The target is Protein yippee-like from Caryophyllales: MANESRVYSCNNCLNPVAFSKHLLSKAFVAKSGRAAMFGETMNVTVGEKTVKKLMTGDFTVGEIYCAKCGQVLGWKYFQAHQPNQVYKEGKFILELAKLVKSA

The starting binder is a nanobody, numbered sequentially along its chain: QVQLVESGGGLVQAGGSLRLACIASGRTSSVDLMAWFRQAPGKEREFVAAIFWSSGSAYYGESVKGRFTISRDNAKNTVYLQMNRLKPEDTAVYFCAARLEAPFYSLSPGDVDFWGQGTQVTVSS

Co-folded model of the target and the binder:
Amino acid sequence: MANESRVYSCNNCLNPVAFSKHLLSKAFVAKSGRAAMFGETMNVTVGEKTVKKLMTGDFTVGEIYCAKCGQVLGWKYFQAHQPNQVYKEGKFILELAKLVKSA
Amino acid sequence: QVQLVESGGGLVQAGGSLRLACIASGRTSSVDLMAWFRQAPGKEREFVAAIFWSSGSAYYGESVKGRFTISRDNAKNTVYLQMNRLKPEDTAVYFCAARLEAPFYSLSPGDVDFWGQGTQVTVSS
């Protein structure tokens, strides 16, 4: 039997950026709508690291860009400075409103 | 710093309605997301609803979708939770929450920047 995995693609240029099998959590929101955490992505570039200071702790993050068209798709977490937030390190948050999903 | 003050809680019969309010004060210019959470006795805080400060886009927990409405009055720095068709299961302390500007917000209480003191809602059968 075939094991099907759906693909999320940039909604601007249809560049594939993530497989549904790498989806870890949909329990996120962004200004554009719902967002999701992925363990892996593809065909993206990540921008300059910045430190964000939140009451829950500091994070080092970088913006995710579609490698084809440059649309900002989300953030990558590089470092969480509090132990209870370390699960986010190395993970990608993508804005679902900026993606289309294949069947 | 941001201070959050809730009001509007109380005792209500099942099927009734309540409207909660949360007034934000202090350094509110960096607040981006306002939310309501609730905590029933013996349970962890759970997400109820959230609204973006600038766009007014709103998001709801599954157990309240269709019954509760979150809204905002920009001029008053106030967020409301209209609770309709209340059930005994809605009995909880309701907390206002605020999130500072970030690209993404987990719906976990562990990611909240500021909490209010809470207001009790009790729904009797």
């Amino acid at each position: 039997m075939a094991n099907e995995s759906r693909v999320y693609s940039c909604n601007n240029c249809l560049n594939p950026v993530a497989f549904s099998k790498h989806l870890l959590s949909k329990a996120f929101v962004a200004k554009s709508g719902r967002a999701a955490m992925f363990g892996e992505t593809m065909n993206v570039t990540v921008g300059e690291k910045t430190v964000k200071k939140l009451m829950t702790g500091d994070f080092t993050v970088g913006e995710i860009y579609c490698a084809k068209c440059g649309q900002v798709l989300g953030w990558k977490y590089f470092q969480a400075h509090q132990p209870n937030q370390v699960y986010k390190e190395g993970k990608f948050i993508l804005e679902l409103a900026k993606l289309v999903k294949s069947a | 710093q941001v201070q959050l003050v809730e009001s509007g809680g109380g005792l209500v019969q099942a099927g009734g309605s309540l409207r909660l309010a949360c007034i934000a004060s202090g350094r509110t210019s960096s607040v981006d997301l306002m939310a309501w959470f609730r905590q029933a006795p013996g349970k962890e805080r759970e997400f109820v609803a959230a609204i973006f400060w600038s766009s007014g886009s709103a998001y709801y927990g599954e157990s309240v979708k269709g019954r509760f409405t979150i809204s905002r009055d920009n001029a008053k720095n106030t967020v409301y939770l209209q609770m309709n068709r209340l059930k005994p299961e809605d009995t909880a302390v309701y907390f206002c929450a605020a999130r500072l500007e970030a690209p993404f917000y987990s719906l976990s209480p562990g990611d909240v920047d500021f909490w209010g003191q809470g207001t009790q809602v009790t729904v009797s059968s």

Every structure and binding outcome here is a prediction from a modeled target–binder complex, and none has been measured.

The first mutant is Tyr59→Arg in the binder's CDR2, where the tyrosine lies against target Val29, Gly33 and Arg34. With arginine in place, predicted binding is weaker than for the starting design, which remains the current lead. The mutant has no reliable docking position, plausibly because a flat ring has become a flexible positive charge beside the target's own Arg34.

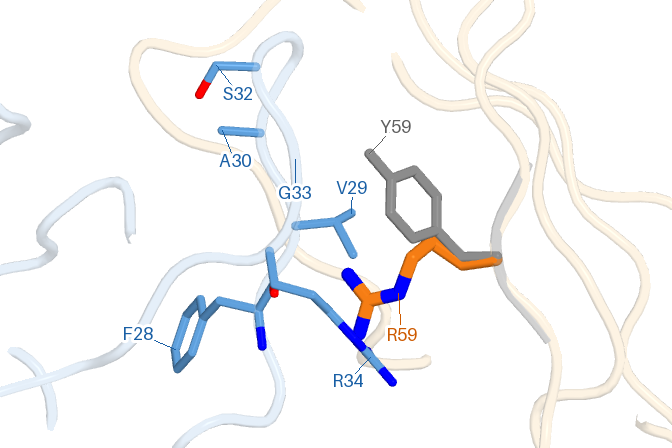
Tyr59→Arg laid onto the earlier design's pose, with the old side chain gray, the new one orange and target residues, including Val29, Gly33 and Arg34, blue. Throughout, dashed lines are the polar contacts of just the one model drawn; the text goes by what most predictions agree on, which may be fewer bonds.

Phe104→Tyr adds a hydroxyl to a CDR3 ring seated among target Ala30, Ala35, Gly74, Trp75, Ile93 and Glu95. The change leaves the nanobody a stronger predicted binder and is carried forward. Tyrosine keeps those contacts except Ala35 and hydrogen-bonds to Glu95. It seems to suit a largely hydrophobic pocket that also offers a carboxylate.

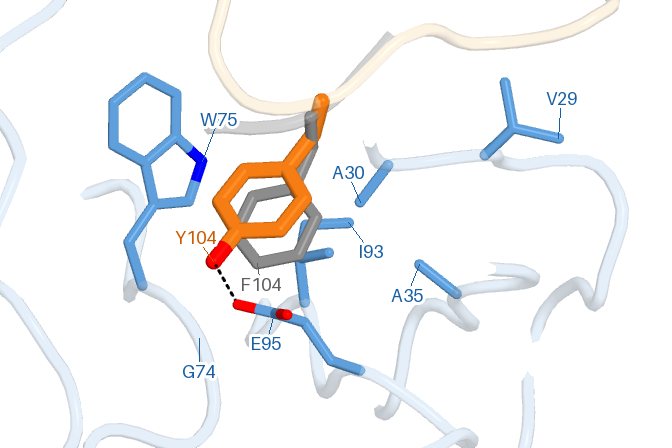
Phe104→Tyr among target Ala30, Trp75, Ile93 and Glu95.

Glu101→Asp shortens a CDR3 side chain salt-bridged to target Lys31, while Asp111→Glu lengthens one that pairs with target Lys88 and hydrogen-bonds to Gln85 and Tyr87. Set against the current lead, this mutant has superior computed binding and replaces it. Both salt bridges survive, and Glu111 keeps the bond to Tyr87 but loses that to Gln85. The new lengths may place the charges more comfortably, though the contacts do not explain the gain.

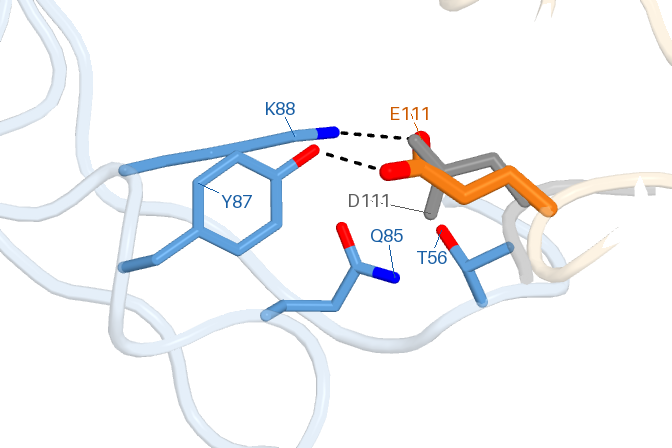
Asp111→Glu with target Thr56, Gln85, Tyr87 and Lys88.

Tyr59→Leu comes with Leu107→Val in CDR3. In the current lead, Tyr59 rests on target Val29 and Gly33 and hydrogen-bonds to the backbone of Ala30 and Gly33. Leu107 touches target Ala27 and Val29, bonding backbone to backbone with Ala27. With both changes in place, predicted binding is far weaker, and no clear binding mode emerges. Leucine cannot supply the tyrosine's hydrogen bonds and valine has less reach than leucine, so either could be responsible.

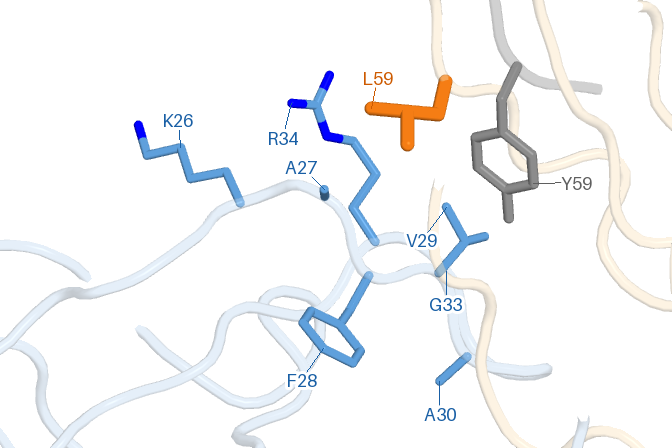
Tyr59→Leu near target Val29, Ala30, Gly33 and Arg34.

Phe52→Trp enlarges a CDR2 ring lying across target Val29, Ala30 and Lys31, and Leu107→Val again shortens the side chain over target Ala27 and Val29. The pair makes a much weaker binder in the model, with an uncertain placement. The indole may be too bulky here. Val107 is also suspect, being shared with the previous mutant, but neither comparison isolates it.

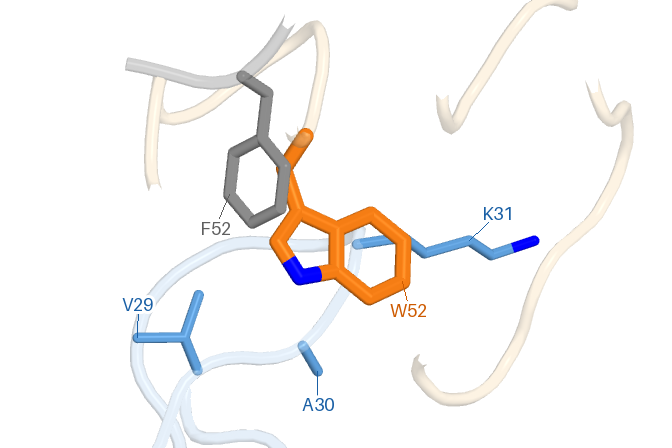
Phe52→Trp beside target Val29, Ala30 and Lys31.

Phe52→Gln and Tyr59→Phe alter both CDR2 rings that meet target Val29. Compared with the current lead, modeled binding is inferior. Gln52 still touches Val29 and hydrogen-bonds to the target's Ala30 backbone, but gives up the packing against Ala30 and Lys31. Phe59 lies against target Val29, Gly33 and Arg34 without the tyrosine's hydrogen bonds. The new polar contact apparently fails to repay the combined losses.

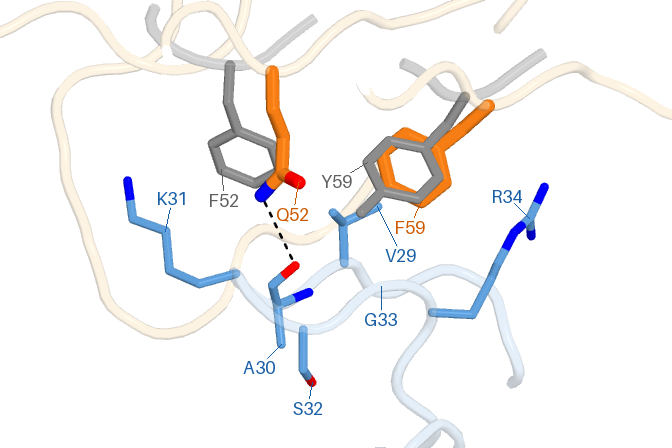
Tyr59→Phe and Phe52→Gln along target Val29 through Arg34.

Tyr104→Val changes the ring in the target's Trp75 pocket, and Glu111→His changes the partner of target Tyr87 and Lys88. With these in place, binding is expected to be far weaker, and the complex is poorly defined. Valine probably underfills the pocket, while histidine has no negative charge to offer the lysine.

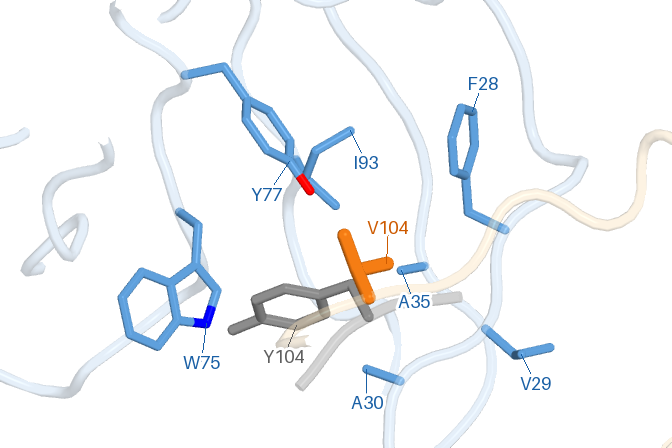
Tyr104→Val with target Ala30, Ala35, Trp75 and Ile93.

Tyr104→Glu revisits that pocket, together with Ser106→Tyr at the CDR3 residue resting against target Phe28. These changes leave a far weaker predicted binder that the model cannot place with confidence. A carboxylate would likely be unwelcome among hydrophobic groups and near target Glu95, and there may be no room for a ring at binder position 106.

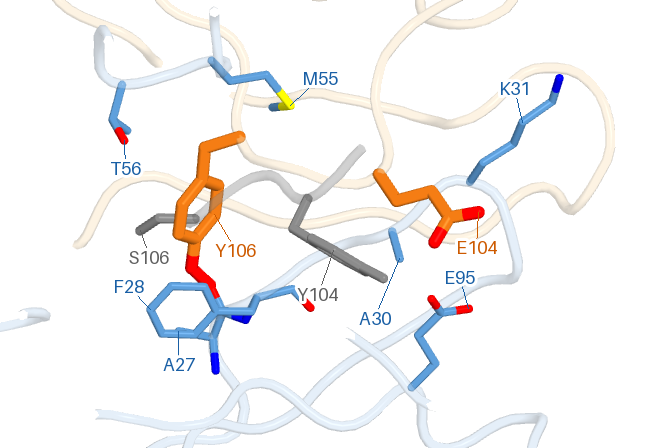
Tyr104→Glu and Ser106→Tyr with target Phe28, Ala30, Met55 and Glu95.

Pro103→Leu and Asp113→Trp replace CDR3 residues that contact target Trp75 and Met55, respectively. Set against the current lead, the mutant is far inferior in computed binding, and its orientation is unresolved. Proline may hold the loop in shape next to Tyr104, and tryptophan may be too large at 113. Added hydrophobic bulk does not necessarily help, even opposite hydrophobic residues.

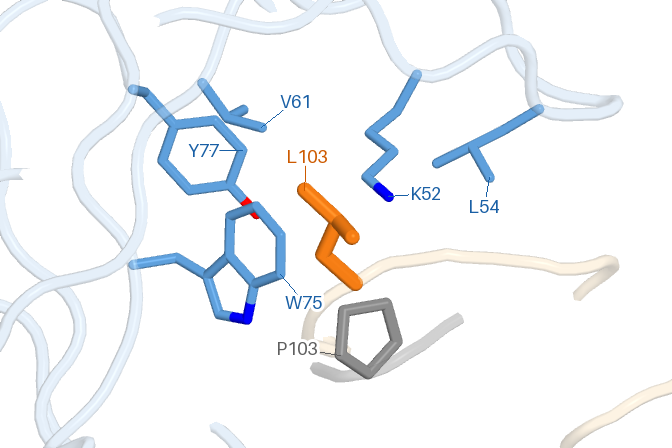
Pro103→Leu near target Leu54, Trp75 and Tyr77.

Ser106→Thr adds a methyl group at the contact with target Phe28, and Asp113→Ala trims the side chain against target Met55. With both in place, predicted binding falls far below that of the current lead. There is no dependable geometry to inspect, but branching at 106 could crowd the interface, or the aspartate could be supporting the loop's conformation.

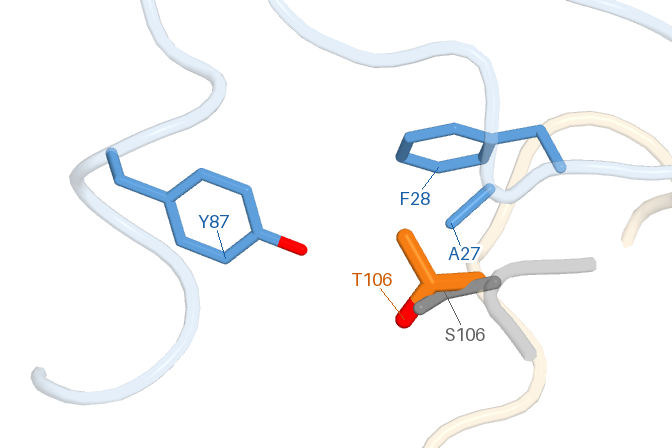
Ser106→Thr laid onto the earlier design's pose, with target Ala27, Phe28 and Tyr87.

Phe114→Met changes a CDR3 residue that only grazes target Met55. This leaves the nanobody a weaker binder by prediction. Met114 makes no consistent contact with the target. So small a loss of contact hardly explains the result, and the ring may also help brace the base of CDR3.

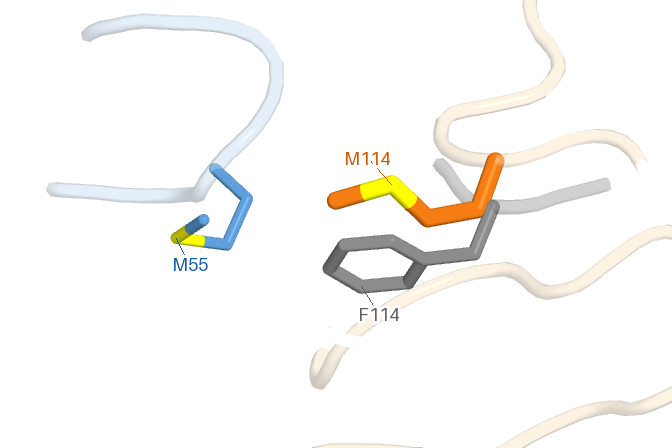
Phe114→Met with target Met55.

Asp32→Glu lengthens the CDR1 acid salt-bridged to target Lys31, while Ser106→Gly removes the side chain next to target Phe28. Against the current lead, modeled binding is far inferior, with no convincing docked arrangement. The longer acid could misalign the salt bridge, and glycine could loosen a stretch of CDR3 that bonds to the target's backbone.

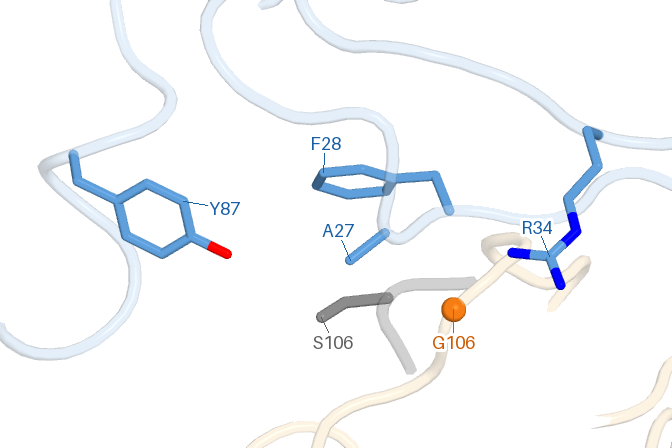
Ser106→Gly laid onto the earlier design's pose, with target Ala27, Phe28, Arg34 and Tyr87.

Tyr59→Asn puts a short amide where the tyrosine reaches the backbone of target Ala30 and Gly33, and Asp113→Phe puts a ring at the contact with target Met55. With these changes, expected binding is much weaker and the binder's position is uncertain. Asparagine can hydrogen-bond but is probably too short to stand in for tyrosine, although Phe113 may contribute as well.

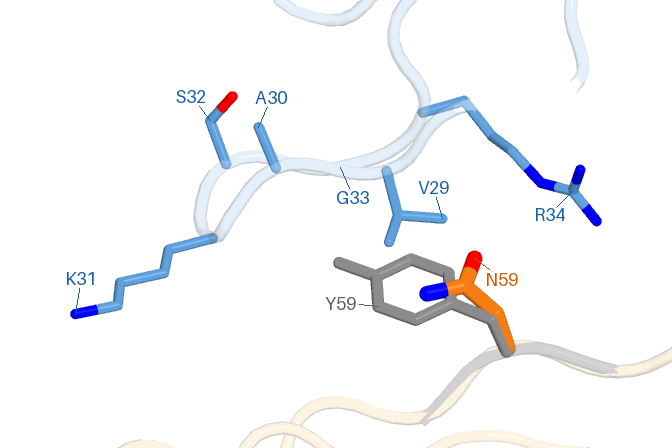
Tyr59→Asn laid onto the earlier design's pose, along target Val29 through Arg34.

Tyr104→Phe restores the starting residue where the tyrosine hydrogen-bonds to target Glu95. The reversal makes a weaker predicted binder. Phenylalanine still sits among target Ala30, Ala35, Trp75, Ile93 and Glu95, but the hydrogen bond is gone. Made alone in each direction, this change gives good grounds for thinking that the hydroxyl itself matters.

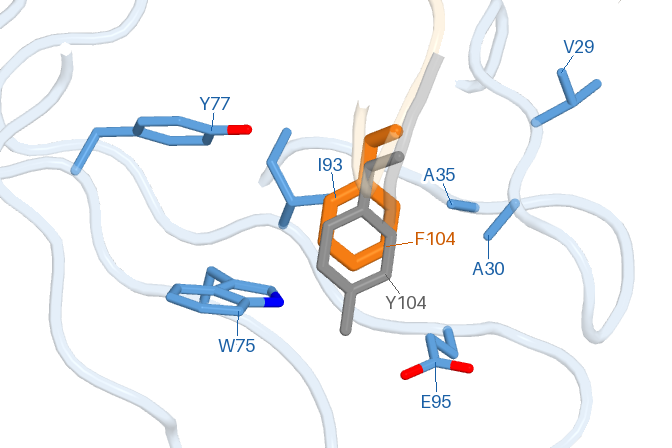
Tyr104→Phe among target Ala30, Ala35, Trp75, Ile93 and Glu95.

Tyr59→Phe removes the hydroxyl directed at the target's Ala30 and Gly33 backbone, and Glu111→Tyr replaces the acid held by target Tyr87 and Lys88. Next to the current lead, this mutant is far inferior in predicted binding and has no well-defined fit. Phe59 allowed a defined complex when paired with Gln52, so suspicion falls on the missing charge at 111, though the effects cannot be separated.

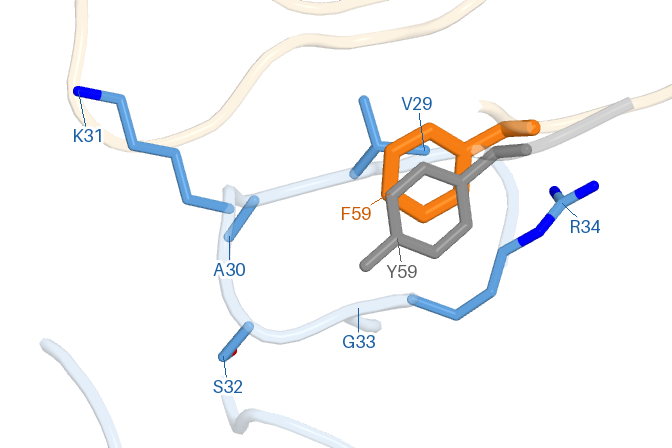
Tyr59→Phe beside target Val29, Ala30, Gly33 and Arg34.

Tyr105→Thr changes a CDR3 residue that lies against target Val29 and bonds to it main chain to main chain. With threonine in place, computed binding is far weaker, and the model finds no trustworthy placement. Threonine could in principle make the same backbone bond, which suggests that the ring matters through packing or by shaping the loop.

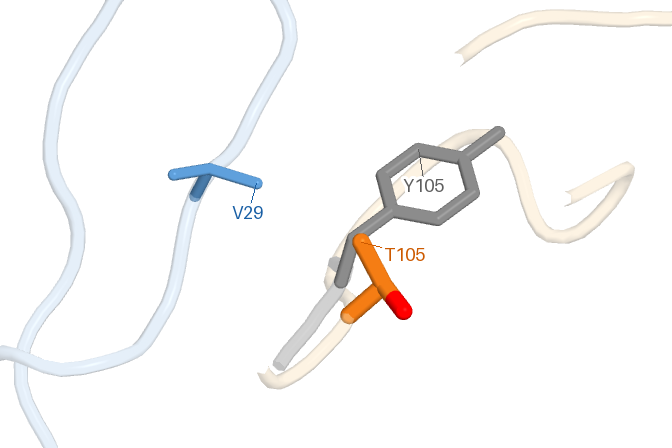
Tyr105→Thr with target Val29.

Ser57→Thr alters a CDR2 residue that just brushes target Lys31, and Asp101→Thr replaces an acid salt-bridged to the same lysine. The pair leaves an about equally good predicted binder, so the current lead stays. Thr57 has no persistent target contact, and Thr101 only skims target Leu54. The salt bridge from 101 appears dispensable, perhaps because binder Asp32 can also pair with Lys31.

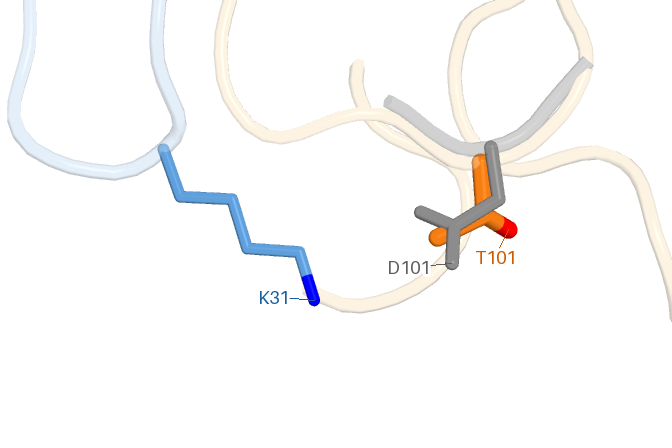
Asp101→Thr with target Lys31.

Ala102→Gly and Ser108→Arg both fall in CDR3, where the alanine lightly touches target Leu54 and the serine has no regular target partner. Set against the current lead, the mutant shows far superior predicted binding, and both changes are kept. Arg108 lies against target Tyr87, and Gly102 grazes target Leu54 and Trp75. Binder Asp101 now contacts Leu54 and hydrogen-bonds to the backbone of target Met55, while binder Tyr105 loses its packing against target Val29 but keeps the backbone bond. Glycine may let the loop resettle while arginine extends the interface, but neither can be credited alone.

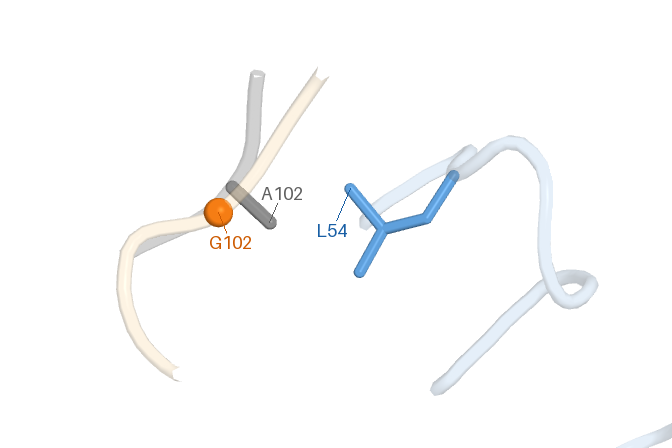
Ala102→Gly next to target Leu54.

Asp101→Ala shortens the residue now meeting target Leu54 and Met55, and Tyr104→Met replaces the pocket ring bonded to target Glu95. With both in place, modeled binding is far weaker than for the current lead, and no reliable complex emerges. Methionine is hydrophobic but lacks the flat shape and hydroxyl that seem to suit the pocket, and alanine probably forfeits the new contacts at 101.

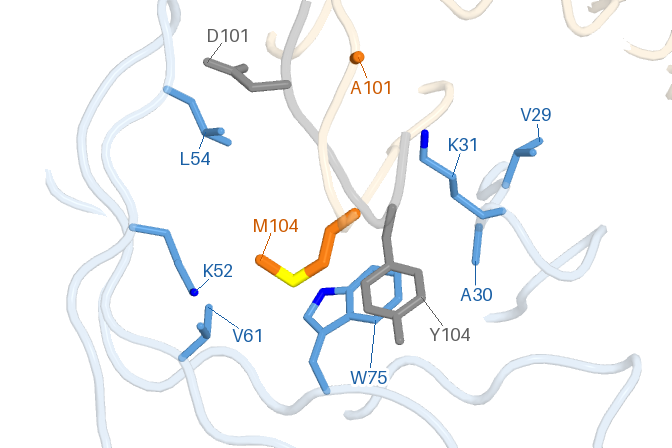
Tyr104→Met and Asp101→Ala with target Ala30, Lys31, Leu54 and Trp75.

The best design overall carries Glu101→Asp, Ala102→Gly, Phe104→Tyr, Ser108→Arg and Asp111→Glu. It is predicted to bind far better than the starting nanobody, with moderate confidence in the modeled interface.

Its sequence is: QVQLVESGGGLVQAGGSLRLACIASGRTSSVDLMAWFRQAPGKEREFVAAIFWSSGSAYYGESVKGRFTISRDNAKNTVYLQMNRLKPEDTAVYFCAARLDGPYYSLRPGEVDFWGQGTQVTVSS

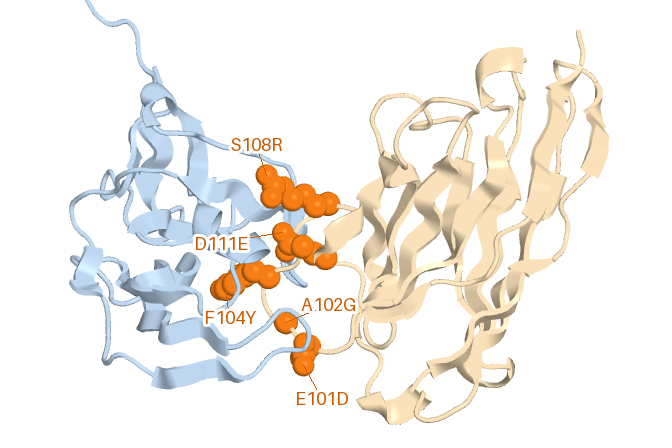
The whole final complex, with the target pale blue, the binder pale orange and the side chains that differ from the start as orange spheres.

The predictions favor a binder whose CDR3 residues 105 and 107 bond to the target's backbone at Val29 and Ala27, with an aromatic ring at 104 in the pocket by target Trp75 and Ile93. Tyrosine does best there, apparently because it also reaches target Glu95. Single changes likewise support tyrosine at binder positions 59 and 105 and phenylalanine at 114. Paired changes, which are less decisive, favor Gly102 with Arg108, and Asp101 with Glu111, placing contacts on target Leu54, Met55, Tyr87 and Lys88. The favored binder also keeps Asp32 opposite target Lys31, Phe52 and Leu107 over target Val29, Pro103 against target Trp75, a small serine at 106 by target Phe28, and Asp113 by target Met55.

The predictions disfavor arginine at binder position 59, threonine at 105, methionine at 114 and loss of the hydroxyl at 104. From paired changes only, they also argue against a nonaromatic residue at 104, loss of the acid at 111, valine at 107 and the replacements tried at 32, 52, 103, 106 and 113.